The site on this target, the PIN-family toxin of a bacterial toxin-antitoxin system, posed a problem of mixed chemistry. Aromatic and aliphatic side chains lay among acidic residues, basic residues and stretches of exposed backbone. A binder had to cover the nonpolar surface while finding suitable partners for the polar groups around it.

Target sequence: MGKETKEGLRVVLDTNVFVSALLFRGETAKLVRWWQEGKIVPVVTGETYDELVTALKYPKFKLSAEESKAVMNEEVLPYIDVIEVTHPVKGTSPDPDDDKFLSCAVSGKTTYLVTGDKGLLSLGQYRGLRITGVREFIEKMEKK

The starting minibinder, 63 residues long, was: NPKVTREEAERFMVENGYSPELAREMAEAGERNGFKFEDYEPTYDMVIQLLSIFMKEVKRDER

In silico complex, binder last:
């Protein structure tokens, strides 16, 4: 019987999966509930964290500065693991801007990178990291 | 296999909590950037791809 510490499944969520989970309803909102319950632990670096903060401030999402801060302080920061990049990944994903998620996932010793991006999905696996879509990930979590 | 129309994609986004206005803007961004709705099934992965395209436009317009 595991107890006490953060024992949830360590995952990286790309920025758009994070935004979808935090701001919109539907099945991606299950990710927020799962990390609040400790079933998953989202892992970020400074770079991926900053990208999320910037994304939540986009005017098209219609959050005030206070609302975006509240989302980060109340829904994200208490539940994530912030790590340093110790194993940088470069030139691996078809879009170089996506290498930061691979760097985060490898350095954070995560099991899954959850993304909707076709380029990242085309890798399938990377050094034991499973790269999955949102639907596949949710189905896997709900079956166990 | 069902092919997705833009209208069906927008409806699926609304079912997943996007406002109708945002779903329209995301679908329009997809069309402007060569997104082919008929290449997708109506899944969360489609929505995330459309969101990615939309966010790239937003970033470009801020500069």
């Amino acid at each position: 019987m595991g107890k006490e510490t953060k024992e949830g499944l360590r995952v990286v969520l790309d920025t758009n999966v994070f935004v979808s989970a935090l701001l919109f309803r539907g099945e991606t909102a299950k990710l927020v509930r799962w990390w609040q319950e400790g079933k998953i632990v989202p892992v970020v670096t400074g770079e991926t964290y900053d990208e999320l903060v910037t994304a939540l401030k986009y005017p098209k999402f219609k959050l005030s500065a206070e609302e975006s801060k509240a989302v980060m302080n109340e829904e994200v920061l208490p539940y994530i693991d912030v790590i340093e990049v110790t194993h940088p990944v470069k030139g691996t994903s078809p879009d170089p801007d996506d290498d930061k998620f691979l760097s985060c996932a490898v350095s954070g010793k995560t099991t899954y990178l959850v993304t909707g991006d076709k380029g990242l999905l085309s890798l399938g696996q990377y050094r034991g990291l499973r790269i999955t879509g949102v639907r596949e990930f949710i189905e896997k979590m709900e079956k166990k | 296999n069902p092919k997705v129309t833009r209208e069906e994609a927008e409806r699926f986004m609304v079912e997943n909590g996007y406002s109708p206005e945002l779903a329209r803007e995301m679908a329009e961004a997809g069309e402007r950037n060569g997104f082919k709705f008929e290449d997708y099934e109506p899944t969360y992965d489609m929505v995330i791809q459309l969101l990615s395209i939309f966010m790239k436009e937003v970033k470009r317009d801020e500069r």

All structures and binding effects described here came from computation, and none was measured. Each variant was built on the best design so far, called the template, and compared with it.

At the start, the binder's third helix supplied much of the interface. Its I48, L51, F54, M55 and V58 lay along a surface that included target N16, V17, Y58 and F61, while its K56 paired with target D95. From the first two helices and the loop between them, binder N16 met the backbone of target R25, binder Y18 and L22 covered target F24, and binder E25 paired with target K60.

The first variant, E25L+D45R, was strongly disfavored by the calculation. Binder E25 had formed the salt bridge to target K60, and binder D45 had hydrogen-bonded to the backbone of target V134. Leucine cannot form a salt bridge, and arginine cannot stand in for a carboxylate as a hydrogen-bond acceptor. The complex could not be modelled reliably, so there were no new contacts to show which edit mattered more.

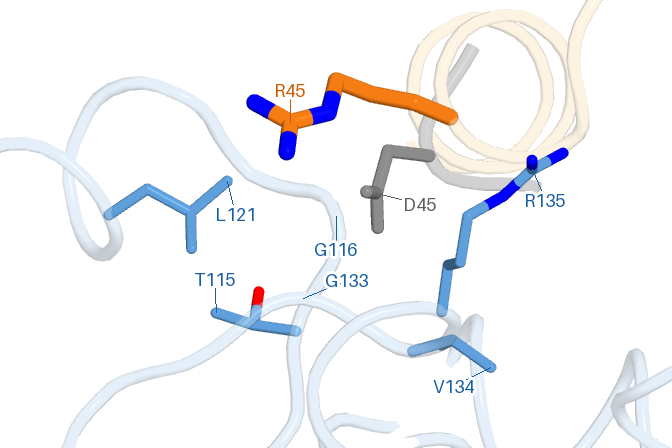
D45R is shown near target G133, V134 and R135, with the old side chain in gray, the new one in orange and the target's residues in blue. These views use one predicted model apiece and draw its polar contacts as dashes; the text goes by what most predictions agree on, which may be fewer bonds.

With E25D+F54Y, predicted affinity was higher. The shorter acid at binder position 25 kept the salt bridge to target K60. Binder F54 had rested against that same lysine, whereas the tyrosine lay against target Y58 and hydrogen-bonded to it. Binder N16 also gained contact with target R25, and binder M55 lost target A55. An aromatic ring with a polar tip plausibly suited a tyrosine partner, although the two edits were not tested apart. Both entered the template.

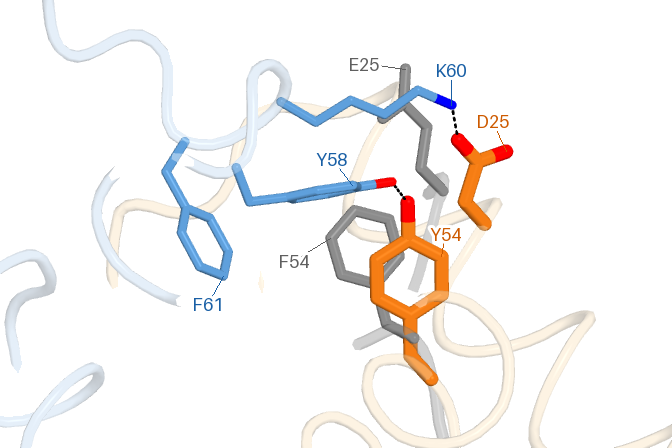
F54Y and E25D are shown with target Y58, K60 and F61.

V58A+K59N was expected to be a weaker binder than this template. Alanine at binder position 58 still touched target Y58, though it had less surface to offer. Binder K59 had formed a salt bridge with target E51, and the shorter, neutral asparagine found no lasting partner. Either the lost charge pair or the reduced packing could have accounted for the drop.

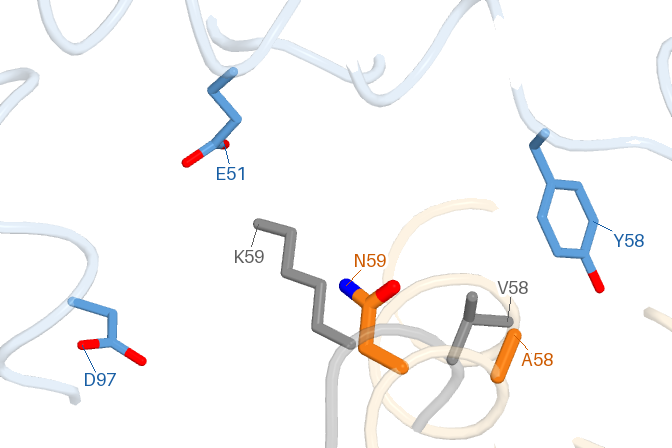
V58A and K59N are shown with target E51, Y58 and D97.

S52N+K56Y scored far below the template. Binder S52 had only grazed target N16 and D117, but binder K56 had been salt-bridged to an acidic cluster of target D95, D98 and D117. Tyrosine removed the positive charge from that cluster and put a rigid ring in place of a flexible chain. This seemed the likelier cause, but no dependable model of the complex emerged, and the asparagine may also have contributed.

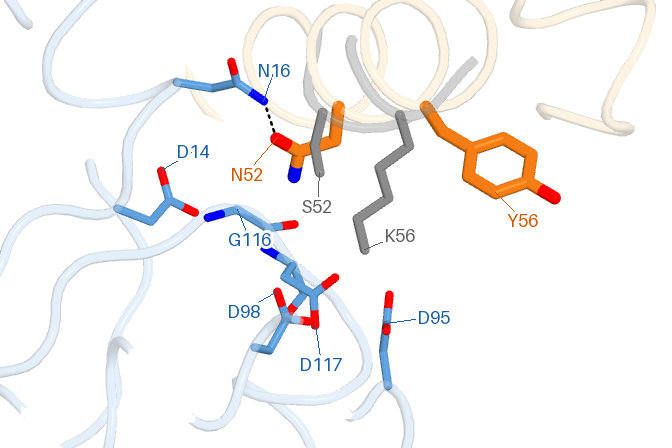
S52N and K56Y are shown with target N16, D95, D98 and D117.

The predicted effect of Y44W+L51Y was strongly negative. Binder Y44 had leaned on target E27 and T28, and binder L51 had sat among target N16, V19 and F61. Both replacements were larger, and the tyrosine brought a hydroxyl toward a mostly nonpolar patch. Crowding or an unsatisfied polar group was conceivable, but the binder's placement was too uncertain to support either explanation.

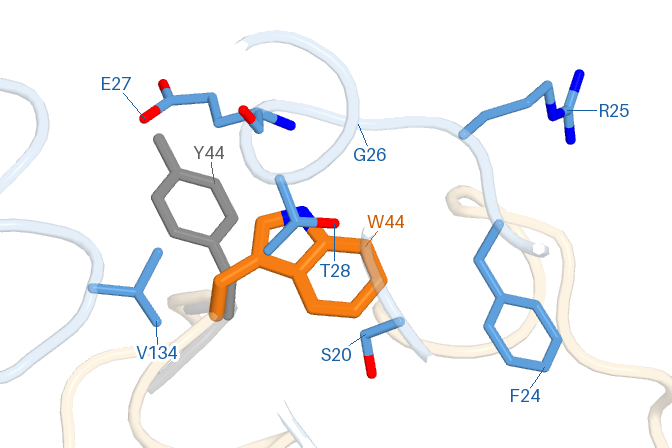
Y44W is shown with target F24, R25, G26, E27 and T28.

S52D, made alone, was disfavored by the calculation. Where the binder's serine had made only slight contact, the aspartate placed a negative charge close to target D14 and D117. Repulsion between carboxylates was the natural inference. A position that contributed little could evidently still be costly when given an unsuitable charge.

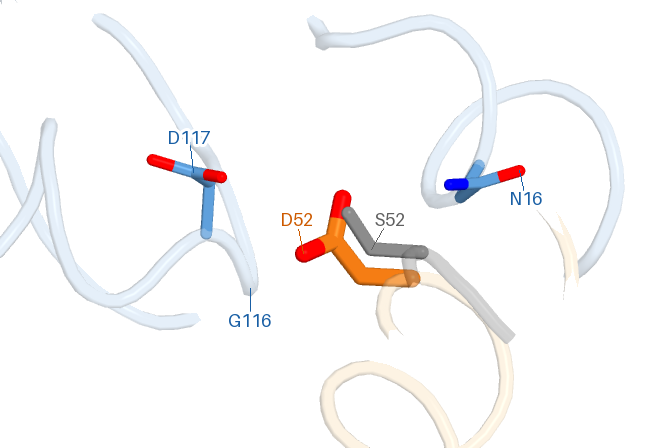
S52D is shown with target N16, G116 and D117.

For D39Q+M55Y, predicted affinity was lower. Binder position 39, in a loop, had no persistent contact with the target as either residue. Binder M55 had nestled against target Y58 and F61, and the tyrosine gave up both to touch target A55 instead. Binder N16 also lost its packing against target R25. The contacts pointed to position 55, where flexible methionine probably fitted the aromatic rings better, though the pair of edits left that unproven.

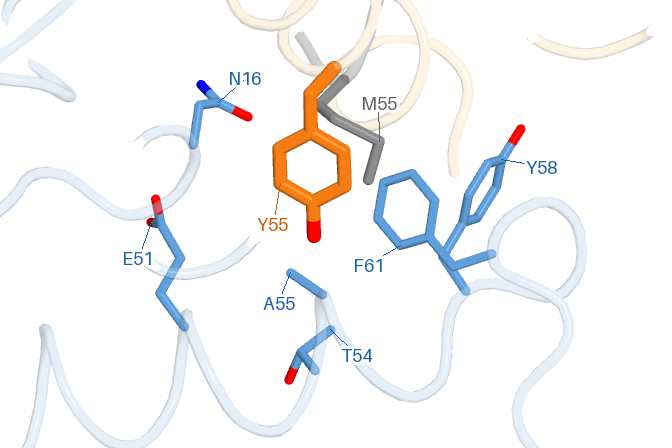
M55Y is shown with target A55, Y58 and F61.

Y44E scored far above the template. The binder's tyrosine had simply lain against target E27 and T28. Glutamate kept those contacts, extended them to target G26, and hydrogen-bonded to the backbone of target E27 and T28 as well as to the threonine itself. Elsewhere, binder L22 gained contact with target K60 and binder D45 with target V134, while binder I48 lost target V17.

This stretch of the target lay where a loop entered a helix. Backbone NH groups at the start of a helix often lack partners, and a carboxylate is well suited to cap them. That probably explained why an acid did so well beside target E27, itself an acid. Y44E was carried forward.

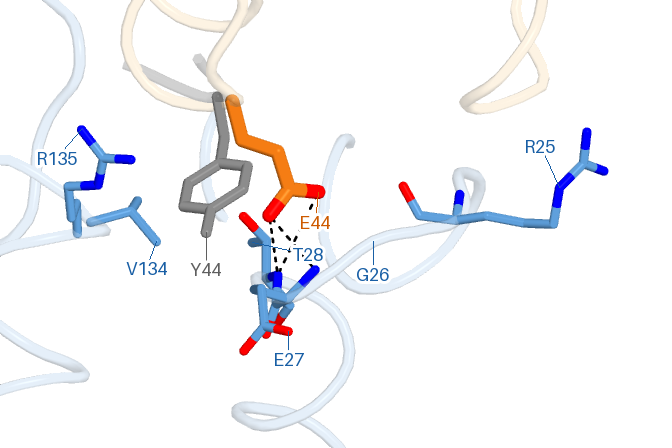
Y44E is shown with target R25, G26, E27 and T28.

S52T left predicted affinity about the same. In the new template, binder S52 hydrogen-bonded to target D117. Threonine packed against that aspartate without the hydrogen bond, and binder D45 lost its packing on target V134. The position appeared to tolerate a small neutral residue with or without that bond. Serine was retained.

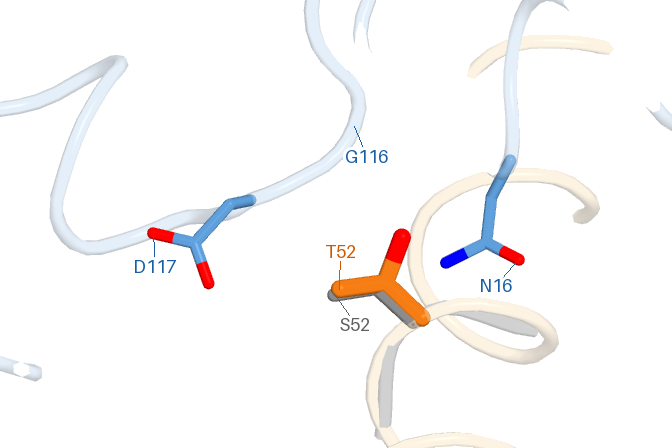
S52T is shown with target N16, G116 and D117.

The single edit K56D was expected to give a weaker binder. It exchanged the binder lysine's salt bridges to target D95, D98 and D117 for a negative charge near target D95. Binder I48 regained target V17, and binder L22 lost target K60. The result supported the view that the acidic cluster called for a cation, in keeping with the earlier variant that had tyrosine there.

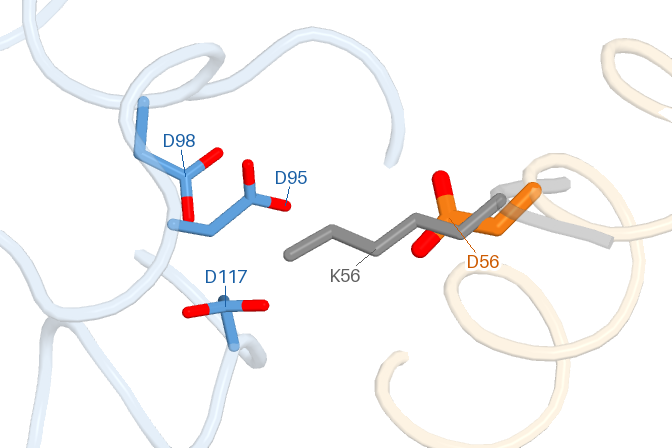
K56D is shown with target D95, D98 and D117.

V4S+I48L was favored by the calculation. Binder position 4 made no stable contact with the target before or after. Binder I48 had touched target N16, S20, G116 and V134, whereas leucine kept N16 and V134 and reached V17 in place of the others. Binder S52 added packing against target D117, and binder L51 lost target V19. Leucine branches farther from the backbone and generally suits helices better than isoleucine, which may have helped, but an indirect effect of the serine could not be excluded. Both edits joined the template.

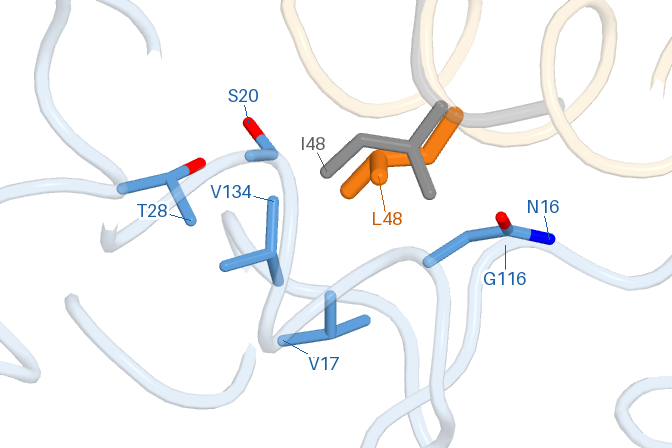
I48L is shown with target N16, V17, S20, G116 and V134.

Predicted affinity fell sharply with Y18K+S52D. Lysine at binder position 18 still touched target F24 but could not offer it an aromatic ring. At binder position 52, aspartate lost the serine's hydrogen bond to target D117 and again sat near the like charges of target D14 and D117. Binder L48 lost target N16, while binder L22 gained target F24. S52D alone had been unfavorable on an earlier template, so it probably explained part of the fall, and Y18K may have deepened it.

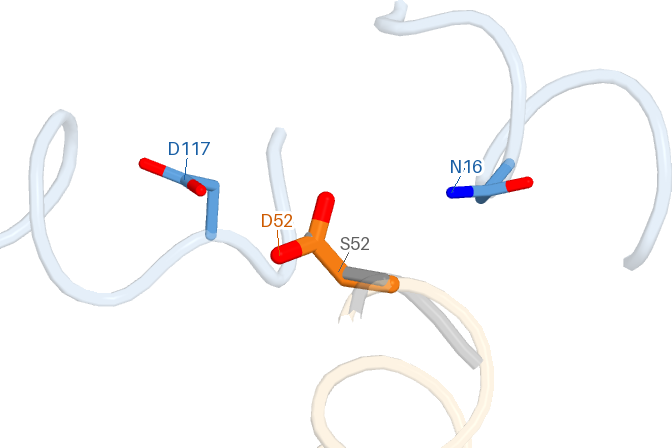
S52D is shown with target N16 and D117.

D25L+L51F scored about level with the template. Leucine at binder position 25 traded the salt bridge to target K60 for packing against it. Phenylalanine at binder position 51 kept the leucine's contacts with target N16 and F61 and added target V19 and F24. Among other shifts, binder L22 gained target F24 and binder E15 lost its backbone hydrogen bond to target R25. Gains and losses may have cancelled, and neither edit was kept. Since leucine at position 25 was tolerated here, D45R became the stronger suspect in the first variant.

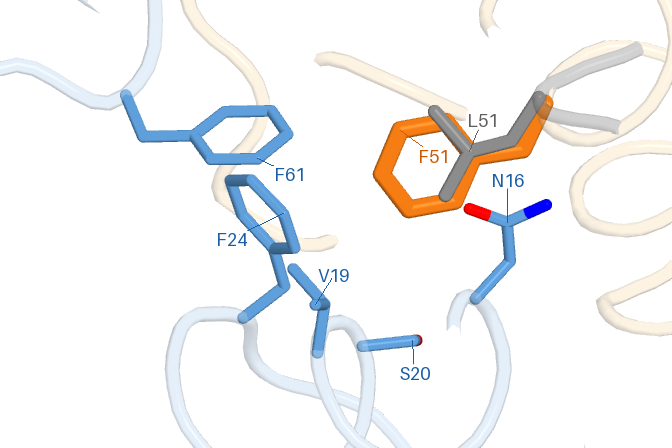
L51F is shown with target N16, V19, F24 and F61.

The calculation heavily disfavored Y18E+L48M. The contacts at the edited positions did not explain this: binder E18 still touched target F24, and binder M48 kept target N16, V17 and V134. The changes lay elsewhere. Binder E15 and N16 lost contacts with target R25, and binder D25 lost its salt bridge to target K60, although binder Q49 gained target G116 and K118. One possibility was that replacing the tyrosine ring with a charge unsettled that side of the interface.

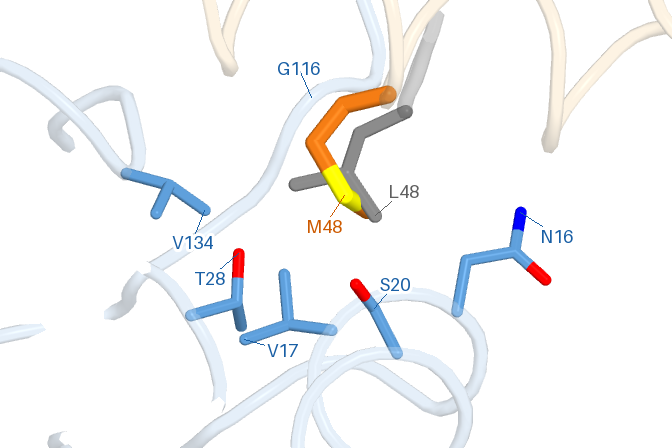
L48M is shown with target N16, V17, S20 and V134.

The predicted effect of N16D+L48M was roughly neutral. Aspartate at binder position 16 kept the backbone-to-backbone hydrogen bond with target R25, which needs no particular side chain, but lost the asparagine's packing there. Binder M48 held target V17 and V134 and exchanged target N16 for S20. Binder E44 lost its bonds to the backbone of target E27 and T28 and gained one to target S20, so its modelled capping was not indispensable in this setting. The template stayed unchanged. Methionine's tolerance here suggested that Y18E had done most of the harm in the preceding variant.

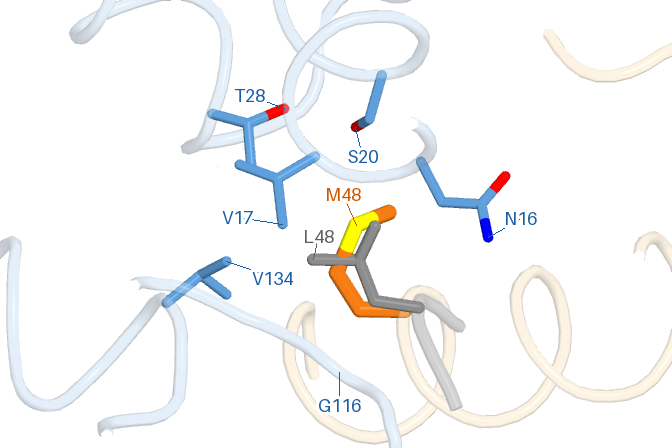
L48M is shown with target V17, S20, T28 and V134.

L48F+K59F was expected to be a much weaker binder. Phenylalanine at binder position 48 left target N16 and V17 for S20 and T28, keeping V134. At binder position 59, the ring touched target T54 and A55. It removed a like-charge approach to target K100 but forfeited the lysine's salt bridges to target E51 and D97. Binder D45 gained a salt bridge to target R135 while losing its bond to the backbone of target V134, and binder L51 lost target F61. Bulk at position 48 may have displaced the helix, compounding the lost charge pairing.

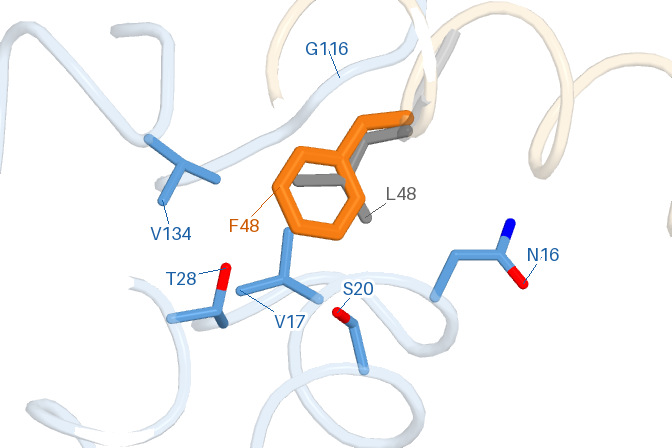
L48F is shown with target N16, V17, S20, T28 and V134.

G17D+S52L scored well below the template, a large predicted loss. Binder G17 had only brushed target F24 and R25. Aspartate formed a salt bridge with that arginine, but binder E15 lost its backbone bond to it. Leucine at binder position 52 touched target D117 without the serine's hydrogen bond, and binder M55 moved from target Y58 to A55. Because threonine had lost the same bond harmlessly, leucine's bulk beside a carboxylate was a better explanation. The binder's loop may also have needed glycine's backbone freedom.

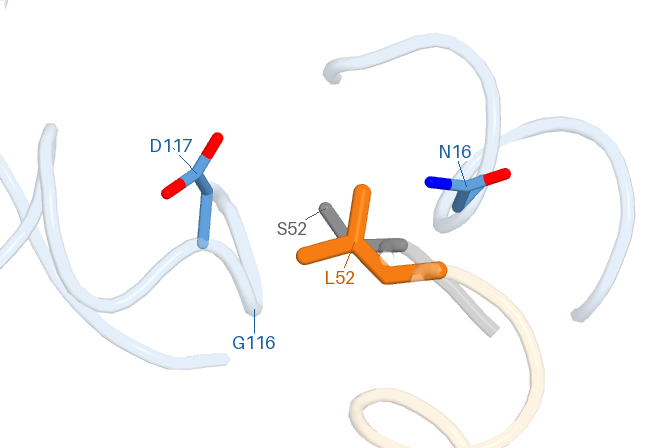
S52L is shown with target N16, G116 and D117.

The best design overall carried V4S+E25D+Y44E+I48L+F54Y. Its predicted affinity was far higher than that of the starting design, and its interface was modelled with confidence.

Final sequence: NPKSTREEAERFMVENGYSPELARDMAEAGERNGFKFEDYEPTEDMVLQLLSIYMKEVKRDER

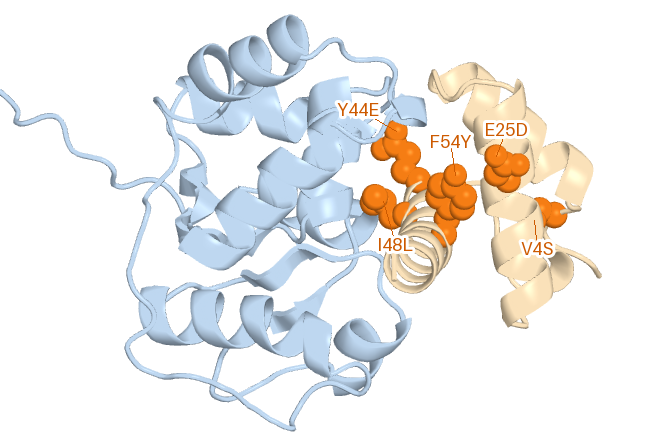
The whole final complex is shown with the target in pale blue, the binder in pale orange and the side chains that differ from the start as orange spheres.

The predictions favored a binder whose third helix matched each patch of the target in turn. The clearest preferences, each isolated by a single edit, were glutamate at binder position 44 against target G26 to T28, lysine at position 56 against target D95, D98 and D117, and a small neutral serine or threonine at position 52. Paired edits supported keeping binder D45 at the backbone of target V134 and R135, and binder K59 near target E51 and D97.

For packing, the calculation favored leucine at binder position 48, with methionine apparently tolerated, and leucine or possibly phenylalanine at position 51. Binder Y54, M55 and V58 covered target Y58, with the methionine also reaching target F61, and binder Y18 covered target F24. The acid at binder position 25 paired with target K60 but seemed replaceable. The firmest thing to avoid was an acid at binder position 52 or 56. On evidence from paired edits only, the predictions also argued against arginine at 45, a charge at 18, aromatic rings at 48, 55 or 59, and a bulky residue at 52.